Interviewer: A tyrosine stands out on a helical face of our target, an HAD-IA family hydrolase from Eubacteriales.

The target sequence is: MKKYHAVLFDLDGTLVDSQRGILFCFEKTFSHFGITLNENQLRRYLGPPLRESFAEHLPAEQVEEAVTLYRDWYDQYGIAMSSPFEGVREMLNTLKEHQIITAVATSKTRTVAQKVLDYFDLSRYFDVIQGASEDRTLDTKTAVMQAVLADDALKGCTAVMVGDREHDLTGAKNCGIDAVGCTYGYAQPGELEAGETVYLAKSPEDLTSWLLDFCFGKGEMER

The starting minibinder, 64 residues long, is: GLTPEPREVNREIASFYVRVFEDDDPELIARFYAEVEGTETMEEFLAVLARFEAEVLRRQRERQ

Here is the predicted structure of the unmutated complex.
């Protein structure tokens, strides 16, 4: 029944509803370069790394300028336009009460992820917070997840990845761990169903129930 | 001035919300913009955004 000791969470689309802020910042940034995308086109960029997203429309020499502009808008307004998904704070409280090991593994830089989590008073729930590095030595979901899995806090743990996009599932597969897909996030129709998951959670409440059924607390850990 | 006028940025964000939440009721939209213009703090502004979103979602549920 119980199988996992630790849970890795993506941030955007899994813990935090950041859609409004992300879409706004992409719209503002693309407009600076004379590019207009409709809402459906912009929704593709809820989750993937910023540089990959801008590279679809901008020449390589403009990508870093776009990232800088996006981050300036995000710092000023994007974070404030976000909120935890309904039920996420309750979920994190419950997991903490059961002493389940938790971590964040996000495509955002660790610095920005820390700002988001601090803004919503969520940082205290996580044993590890990891994201992309500024020097790009950690610049893929797989690399970020590997760094989490190598942390002393997860030593000896069997982990499960929880995310809302295909790259979360691919990252889990690359790291040899199971994945749960969150259908309440930003996936396109059919996106999560096409991947390898052990469960599809339709809400943070549904996710909480599943995690309690399948995760050990620290006092319950078995080898 | 030396920095962007906060009210101008708030108007841009409000316009974005009107586009994203797809409710065309002119009275709702007019009231939303009026409430945005009446805000003096970020907290007040964010509360106006949240009320607009909640109202649009409520109206969408009523159509089901």

How do the two meet?

Designer: That tyrosine, Y77, forms a largely nonpolar patch with target L23, F24, A80 and M81. The binder covers it with V9, I13 and F16 from helix 1 and M42 and L46 from helix 3. Around the patch, binder E12, R19 and E53 form salt bridges with target K28, E27 and R20, respectively. All structures and effects here are computed predictions, plausible but untested by experiment.

Interviewer: Each step is compared with the template, the best design so far. What does I13E do to the start?

Designer: It is predicted to diminish binding. Binder I13 rests against target F24, Y77 and M81, and with glutamate there the binder cannot be placed reliably. A likely reason is the cost of taking a charge out of water and setting it among nonpolar side chains.

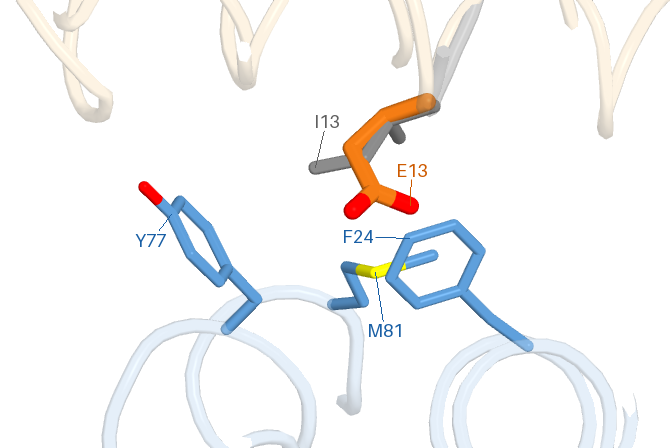
I13E overlaid on the template's pose, with the old side chain gray, the new one orange, and target F24, Y77 and M81 blue. Here and below, any dashes link polar atoms that lie close in one sampled model; the text counts only contacts that most of the models share.

Interviewer: And F16Y?

Designer: Predicted binding is about unchanged, so the template stays. Binder F16 lies against target L23, F24 and E27. Tyrosine keeps the aromatic ring, but this variant's pose is uncertain, leaving open how the added hydroxyl would fit.

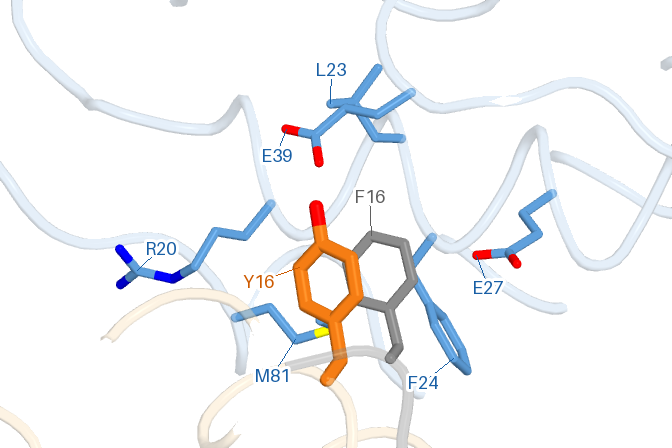
F16Y among target R20, L23, F24, E27, E39 and M81.

Interviewer: What about V9E/R19K?

Designer: The pair gives a predicted loss, with no dependable pose. In the template, V9 touches target Y77 and R19 pairs with target E27. Lysine preserves the positive charge, so the glutamate beside an aromatic ring is the more obvious suspect, but neither change is seen alone.

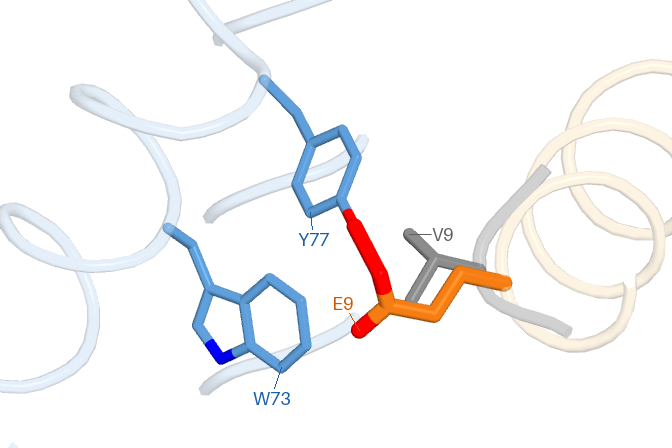
V9E beside target W73 and Y77.

Interviewer: How does R19E fare?

Designer: Binding is predicted to diminish. The binder's salt bridge partner for target E27 becomes another acid. Repulsion is a reasonable inference, though the variant has no clear pose to show it.

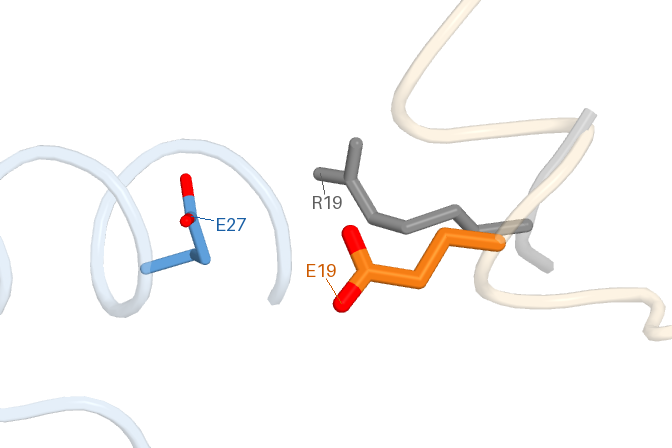
R19E with target E27.

Interviewer: What happens with P6E, early in helix 1?

Designer: A large predicted gain makes this the new template. Proline has no stable contact with the target, and glutamate only grazes target Y77. The binder shifts, however, and its E53 now packs against target R20. So light a touch hardly explains the gain; replacing a rigid proline may let the helix settle differently.

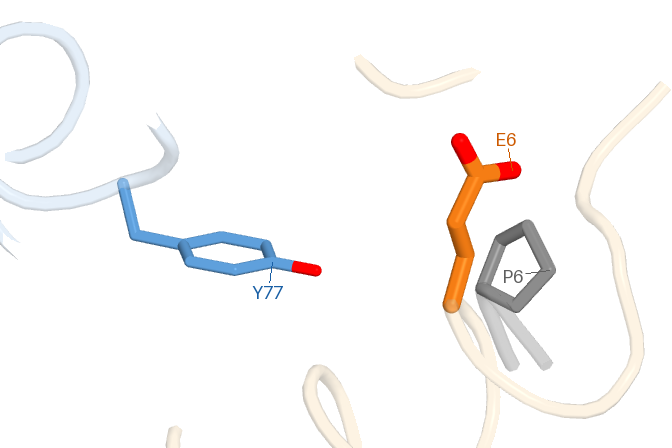
P6E near target Y77.

Interviewer: With E6 in place, what does Y17Q do?

Designer: It brings a large predicted loss. Binder Y17, on helix 1, hydrogen bonds to target R20 and leans on both R20 and M81. Glutamine leaves the pose unresolved. It can still make hydrogen bonds, which suggests that the broad ring is what goes missing.

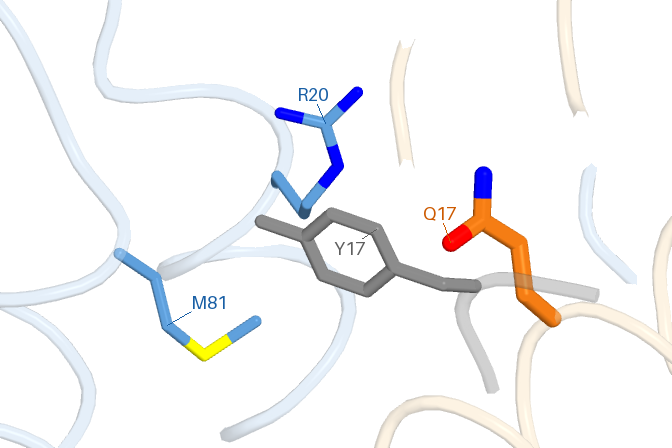
Y17Q with target R20 and M81.

Interviewer: And F16L?

Designer: That is predicted to diminish binding. The template's F16 now spans target R20, L23, F24 and E27. Leucine gives up E27, and binder E53 stops packing against R20. New contacts from binder V9 to target F24 and from binder Y17 to the backbone of target M81 apparently cannot make up for the smaller side chain.

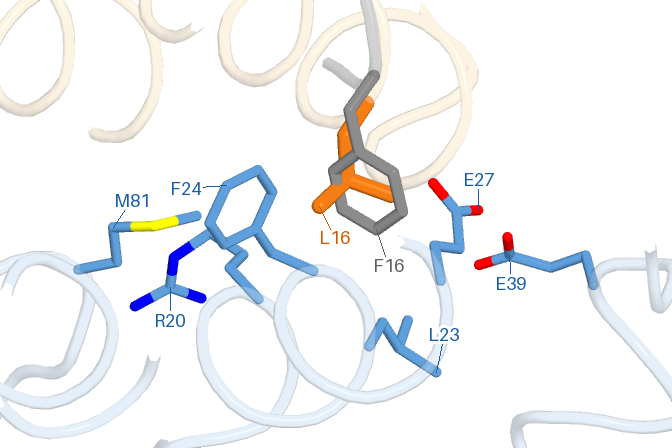
F16L among target R20, L23, F24, E27, E39 and M81.

Interviewer: What comes of F16Q/R19H?

Designer: The predicted loss is large, and no trustworthy pose emerges. The binder trades its ring against target L23 and F24 for a polar amide, and its partner for target E27 for a shorter, mostly neutral histidine. Either or both could be responsible.

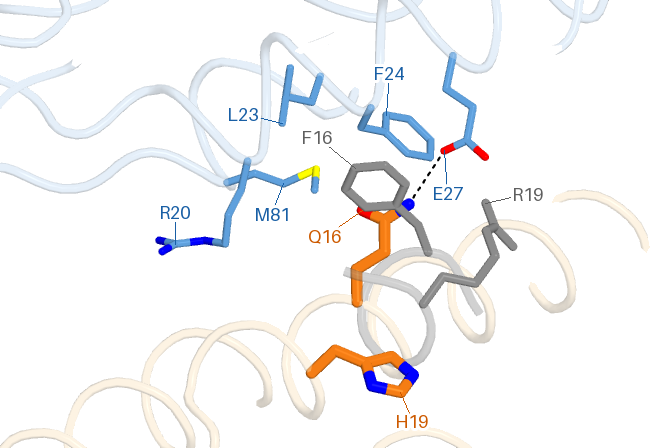
F16Q/R19H with target R20, L23, F24, E27 and M81.

Interviewer: How does F16Y behave on the template carrying E6?

Designer: Here it is a predicted loss. Tyrosine keeps target R20 but leaves L23, F24 and E27 for M81. Binder R19 loses its salt bridge and E53 its packing, although binder N10 and F45 pick up target Y77. The hydroxyl may suit the shifted pose poorly. Since the same change is neutral on the start, its cost seems to depend on context.

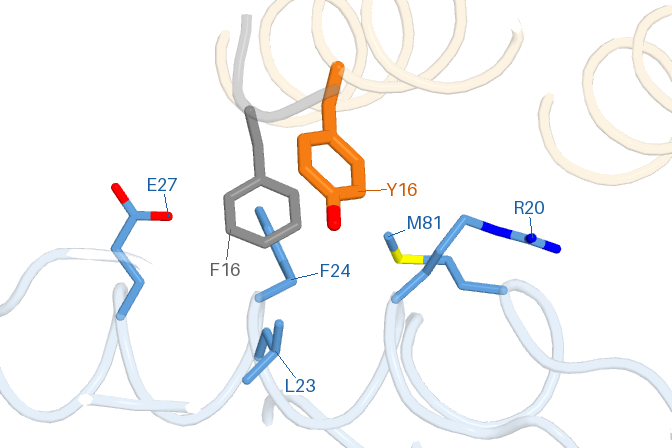
F16Y beside target R20, L23, F24, E27 and M81.

Interviewer: What about V20L, further along helix 1?

Designer: It is predicted to boost binding greatly, and it joins the template. The binder's valine touches target E39, whereas leucine lies against target R20. Arginine has a hydrocarbon stem beneath its charged tip, which plausibly offers the longer leucine a better surface than the acid offers valine.

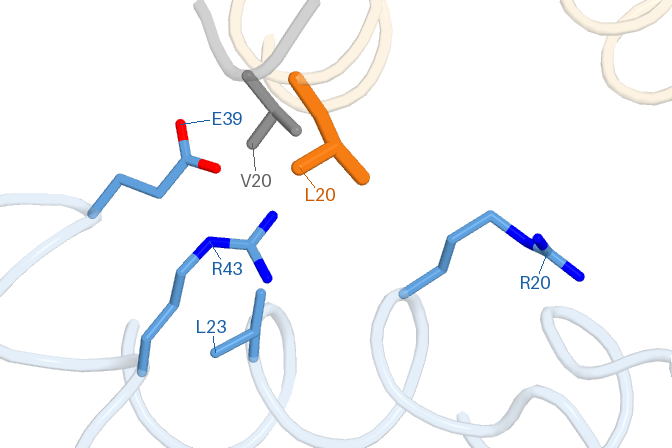
V20L with target R20, L23, E39 and R43.

Interviewer: And T39V/E55Q?

Designer: The prediction stays about level, and neither change is kept. Binder position 39 is in a loop and 55 is in helix 3, and neither holds a lasting contact with the target before or after.

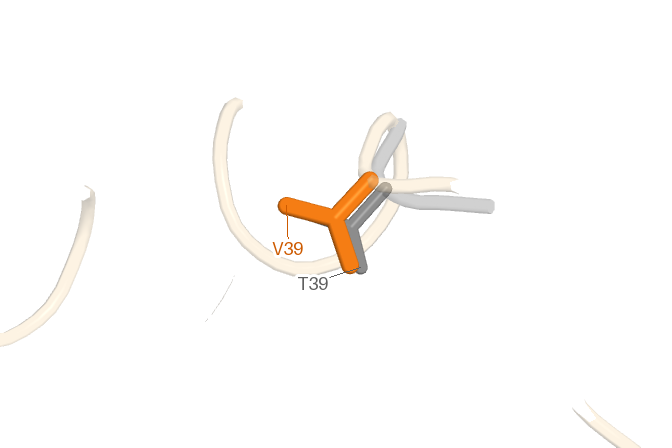
T39V, with no target residue near enough to draw.

Interviewer: What does D23A do, in the loop after helix 1?

Designer: It is predicted to diminish binding sharply. Binder D23 has no consistent target contact, yet alanine leaves the binder without a reliable placement. The contacts do not explain this. Aspartate often steadies turns by hydrogen bonding to nearby backbone, so it may support the binder's own shape.

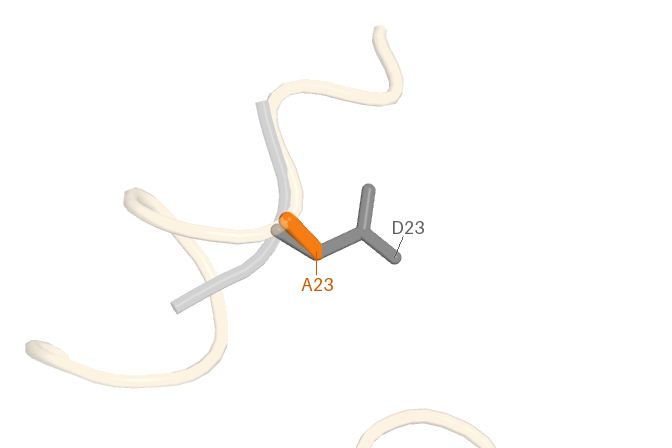
D23A overlaid on the template's pose, with no target residue in drawing range.

Interviewer: How about V9S/F16H?

Designer: Together they give a predicted loss. Binder V9 now touches target W73 and Y77, and serine keeps only Y77. Histidine hydrogen bonds to target E27 and touches F24 and K28, but abandons R20 and L23. The pose moves, with binder E12 and L20 finding new contacts while L46 leaves target A80. Polar contacts seem a poor trade for the lost packing, though the two changes cannot be separated.

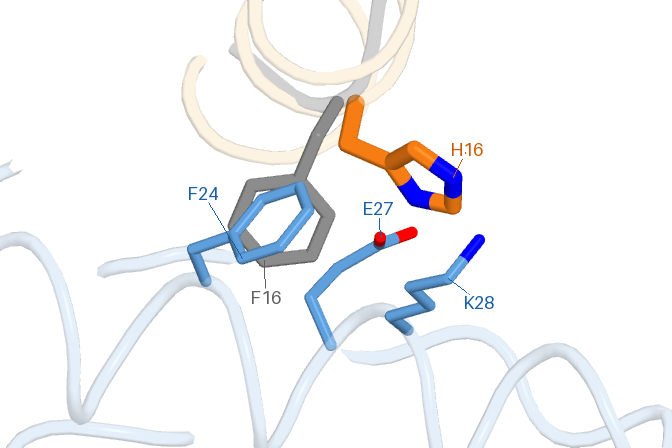
F16H with target F24, E27 and K28, the old binder overlaid on the new pose.

Interviewer: And G38A, in helix 2?

Designer: There is no appreciable predicted effect, so glycine stays. Alanine generally favors helices, but neither residue engages the target from this position.

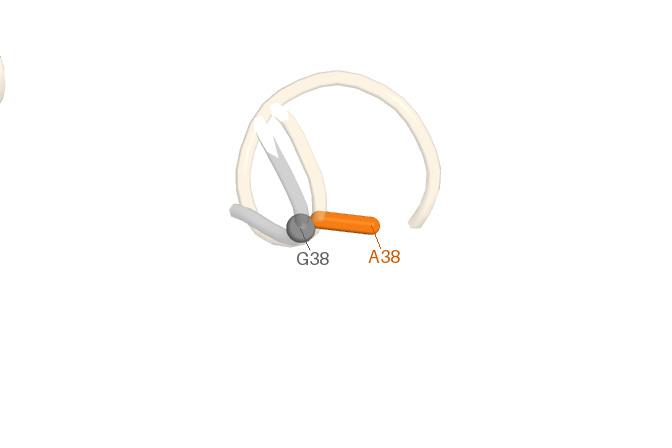
G38A, with no target residue close enough to show.

Interviewer: What does I13L do?

Designer: It is predicted to diminish binding. Leucine meets the same target residues as isoleucine, F24, Y77 and M81, so the contacts give no explanation. Perhaps isoleucine's branch near the backbone fits this spot more snugly.

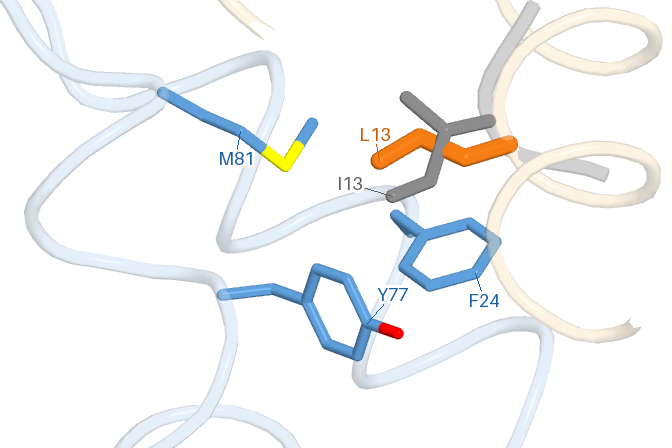
I13L against target F24, Y77 and M81.

Interviewer: What about E6D/L46F?

Designer: This is a predicted gain, and both changes enter the template. Where binder E6 only brushes target Y77, the shorter aspartate hydrogen bonds to it. On helix 3, leucine touches target A80, while phenylalanine also reaches Y77 and M81. Binder V9 and E12 gain target F24, though V9 lets go of W73. The hydrogen bond and the wider coverage could each help, and the step does not tell them apart.

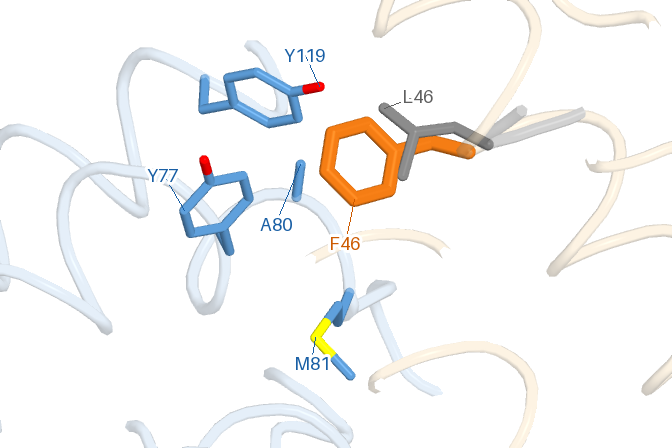
L46F with target Y77, A80, M81 and Y119.

Interviewer: How does E12W/Y17F fare?

Designer: It produces a large predicted loss and an uncertain pose. Tryptophan puts bulk where binder E12 touches target F24 and pairs with K28. Phenylalanine removes the hydroxyl from binder Y17, which in this template rests on target R20 and M81 without its earlier hydrogen bond. That hints at position 12 as the costlier change, but does not establish it.

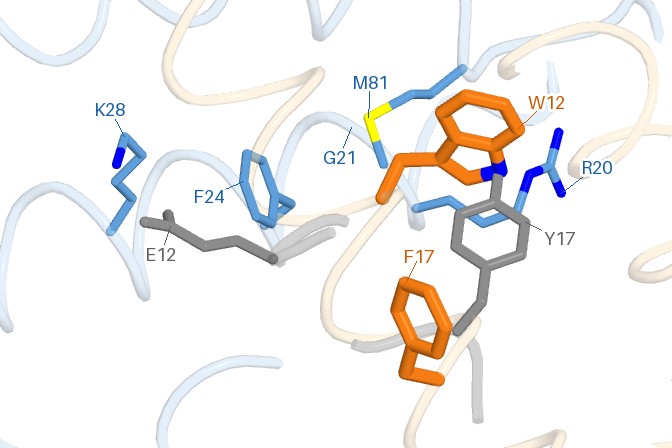
E12W/Y17F overlaid on the template's pose, with target R20, G21, F24, K28 and M81.

Interviewer: And R19E on this template?

Designer: Again the result is a predicted loss. This time there is a pose to read: binder E19 sits close to target E27, with like charges replacing the salt bridge. Binder V9 also slips from target F24 back to W73. This supports the earlier inference of repulsion.

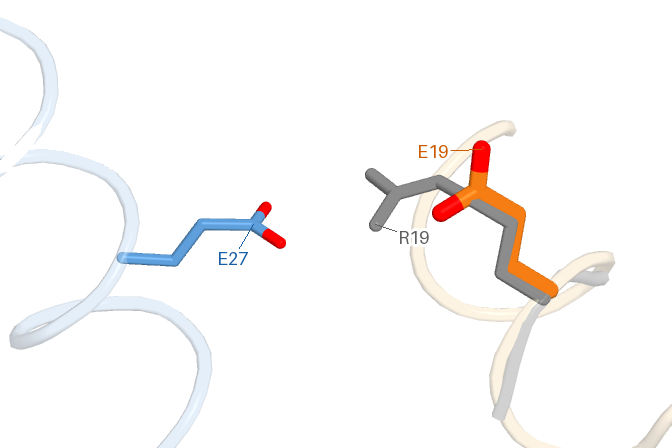
R19E next to target E27.

Interviewer: Which design comes out best overall?

Designer: The one carrying P6D/V20L/L46F, a large predicted gain over the start, with a confidently modelled interface.

Its sequence is: GLTPEDREVNREIASFYVRLFEDDDPELIARFYAEVEGTETMEEFFAVLARFEAEVLRRQRERQ

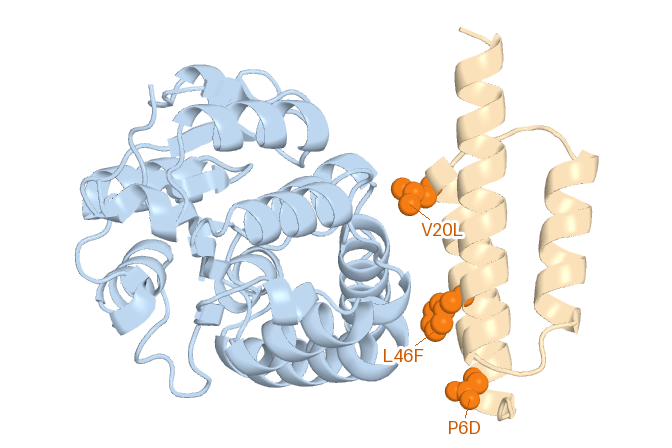
The whole final complex, with the target pale blue, the binder pale orange, and the side chains of P6D/V20L/L46F as orange spheres.

Interviewer: So what does this target want from a binder?

Designer: The predictions favor nonpolar cover over target L23, F24, Y77, A80 and M81. On the binder, that means valine at 9, isoleucine at 13, phenylalanine at 16 and M42 alongside, plus phenylalanine at 46 together with an aspartate at 6 that hydrogen bonds to target Y77.

They also favor surrounding target R20, which in the final model meets binder F16, Y17, F21 and E53. Leucine is preferred to valine at binder position 20, although it is not among the final contacts. At the rim, charges should complement: binder R19 for target E27, E12 for K28, and E53 for R20. Binder E22 remains near the like charge of target E39, and no step changes it.

In the binder, the predictions argue against an acid at 13 or 19, against giving up the ring at 16 or 17, and against alanine in place of the loop's D23. Even close substitutes at 13 and 16 can diminish predicted binding, so shape appears to matter there as well as hydrophobicity.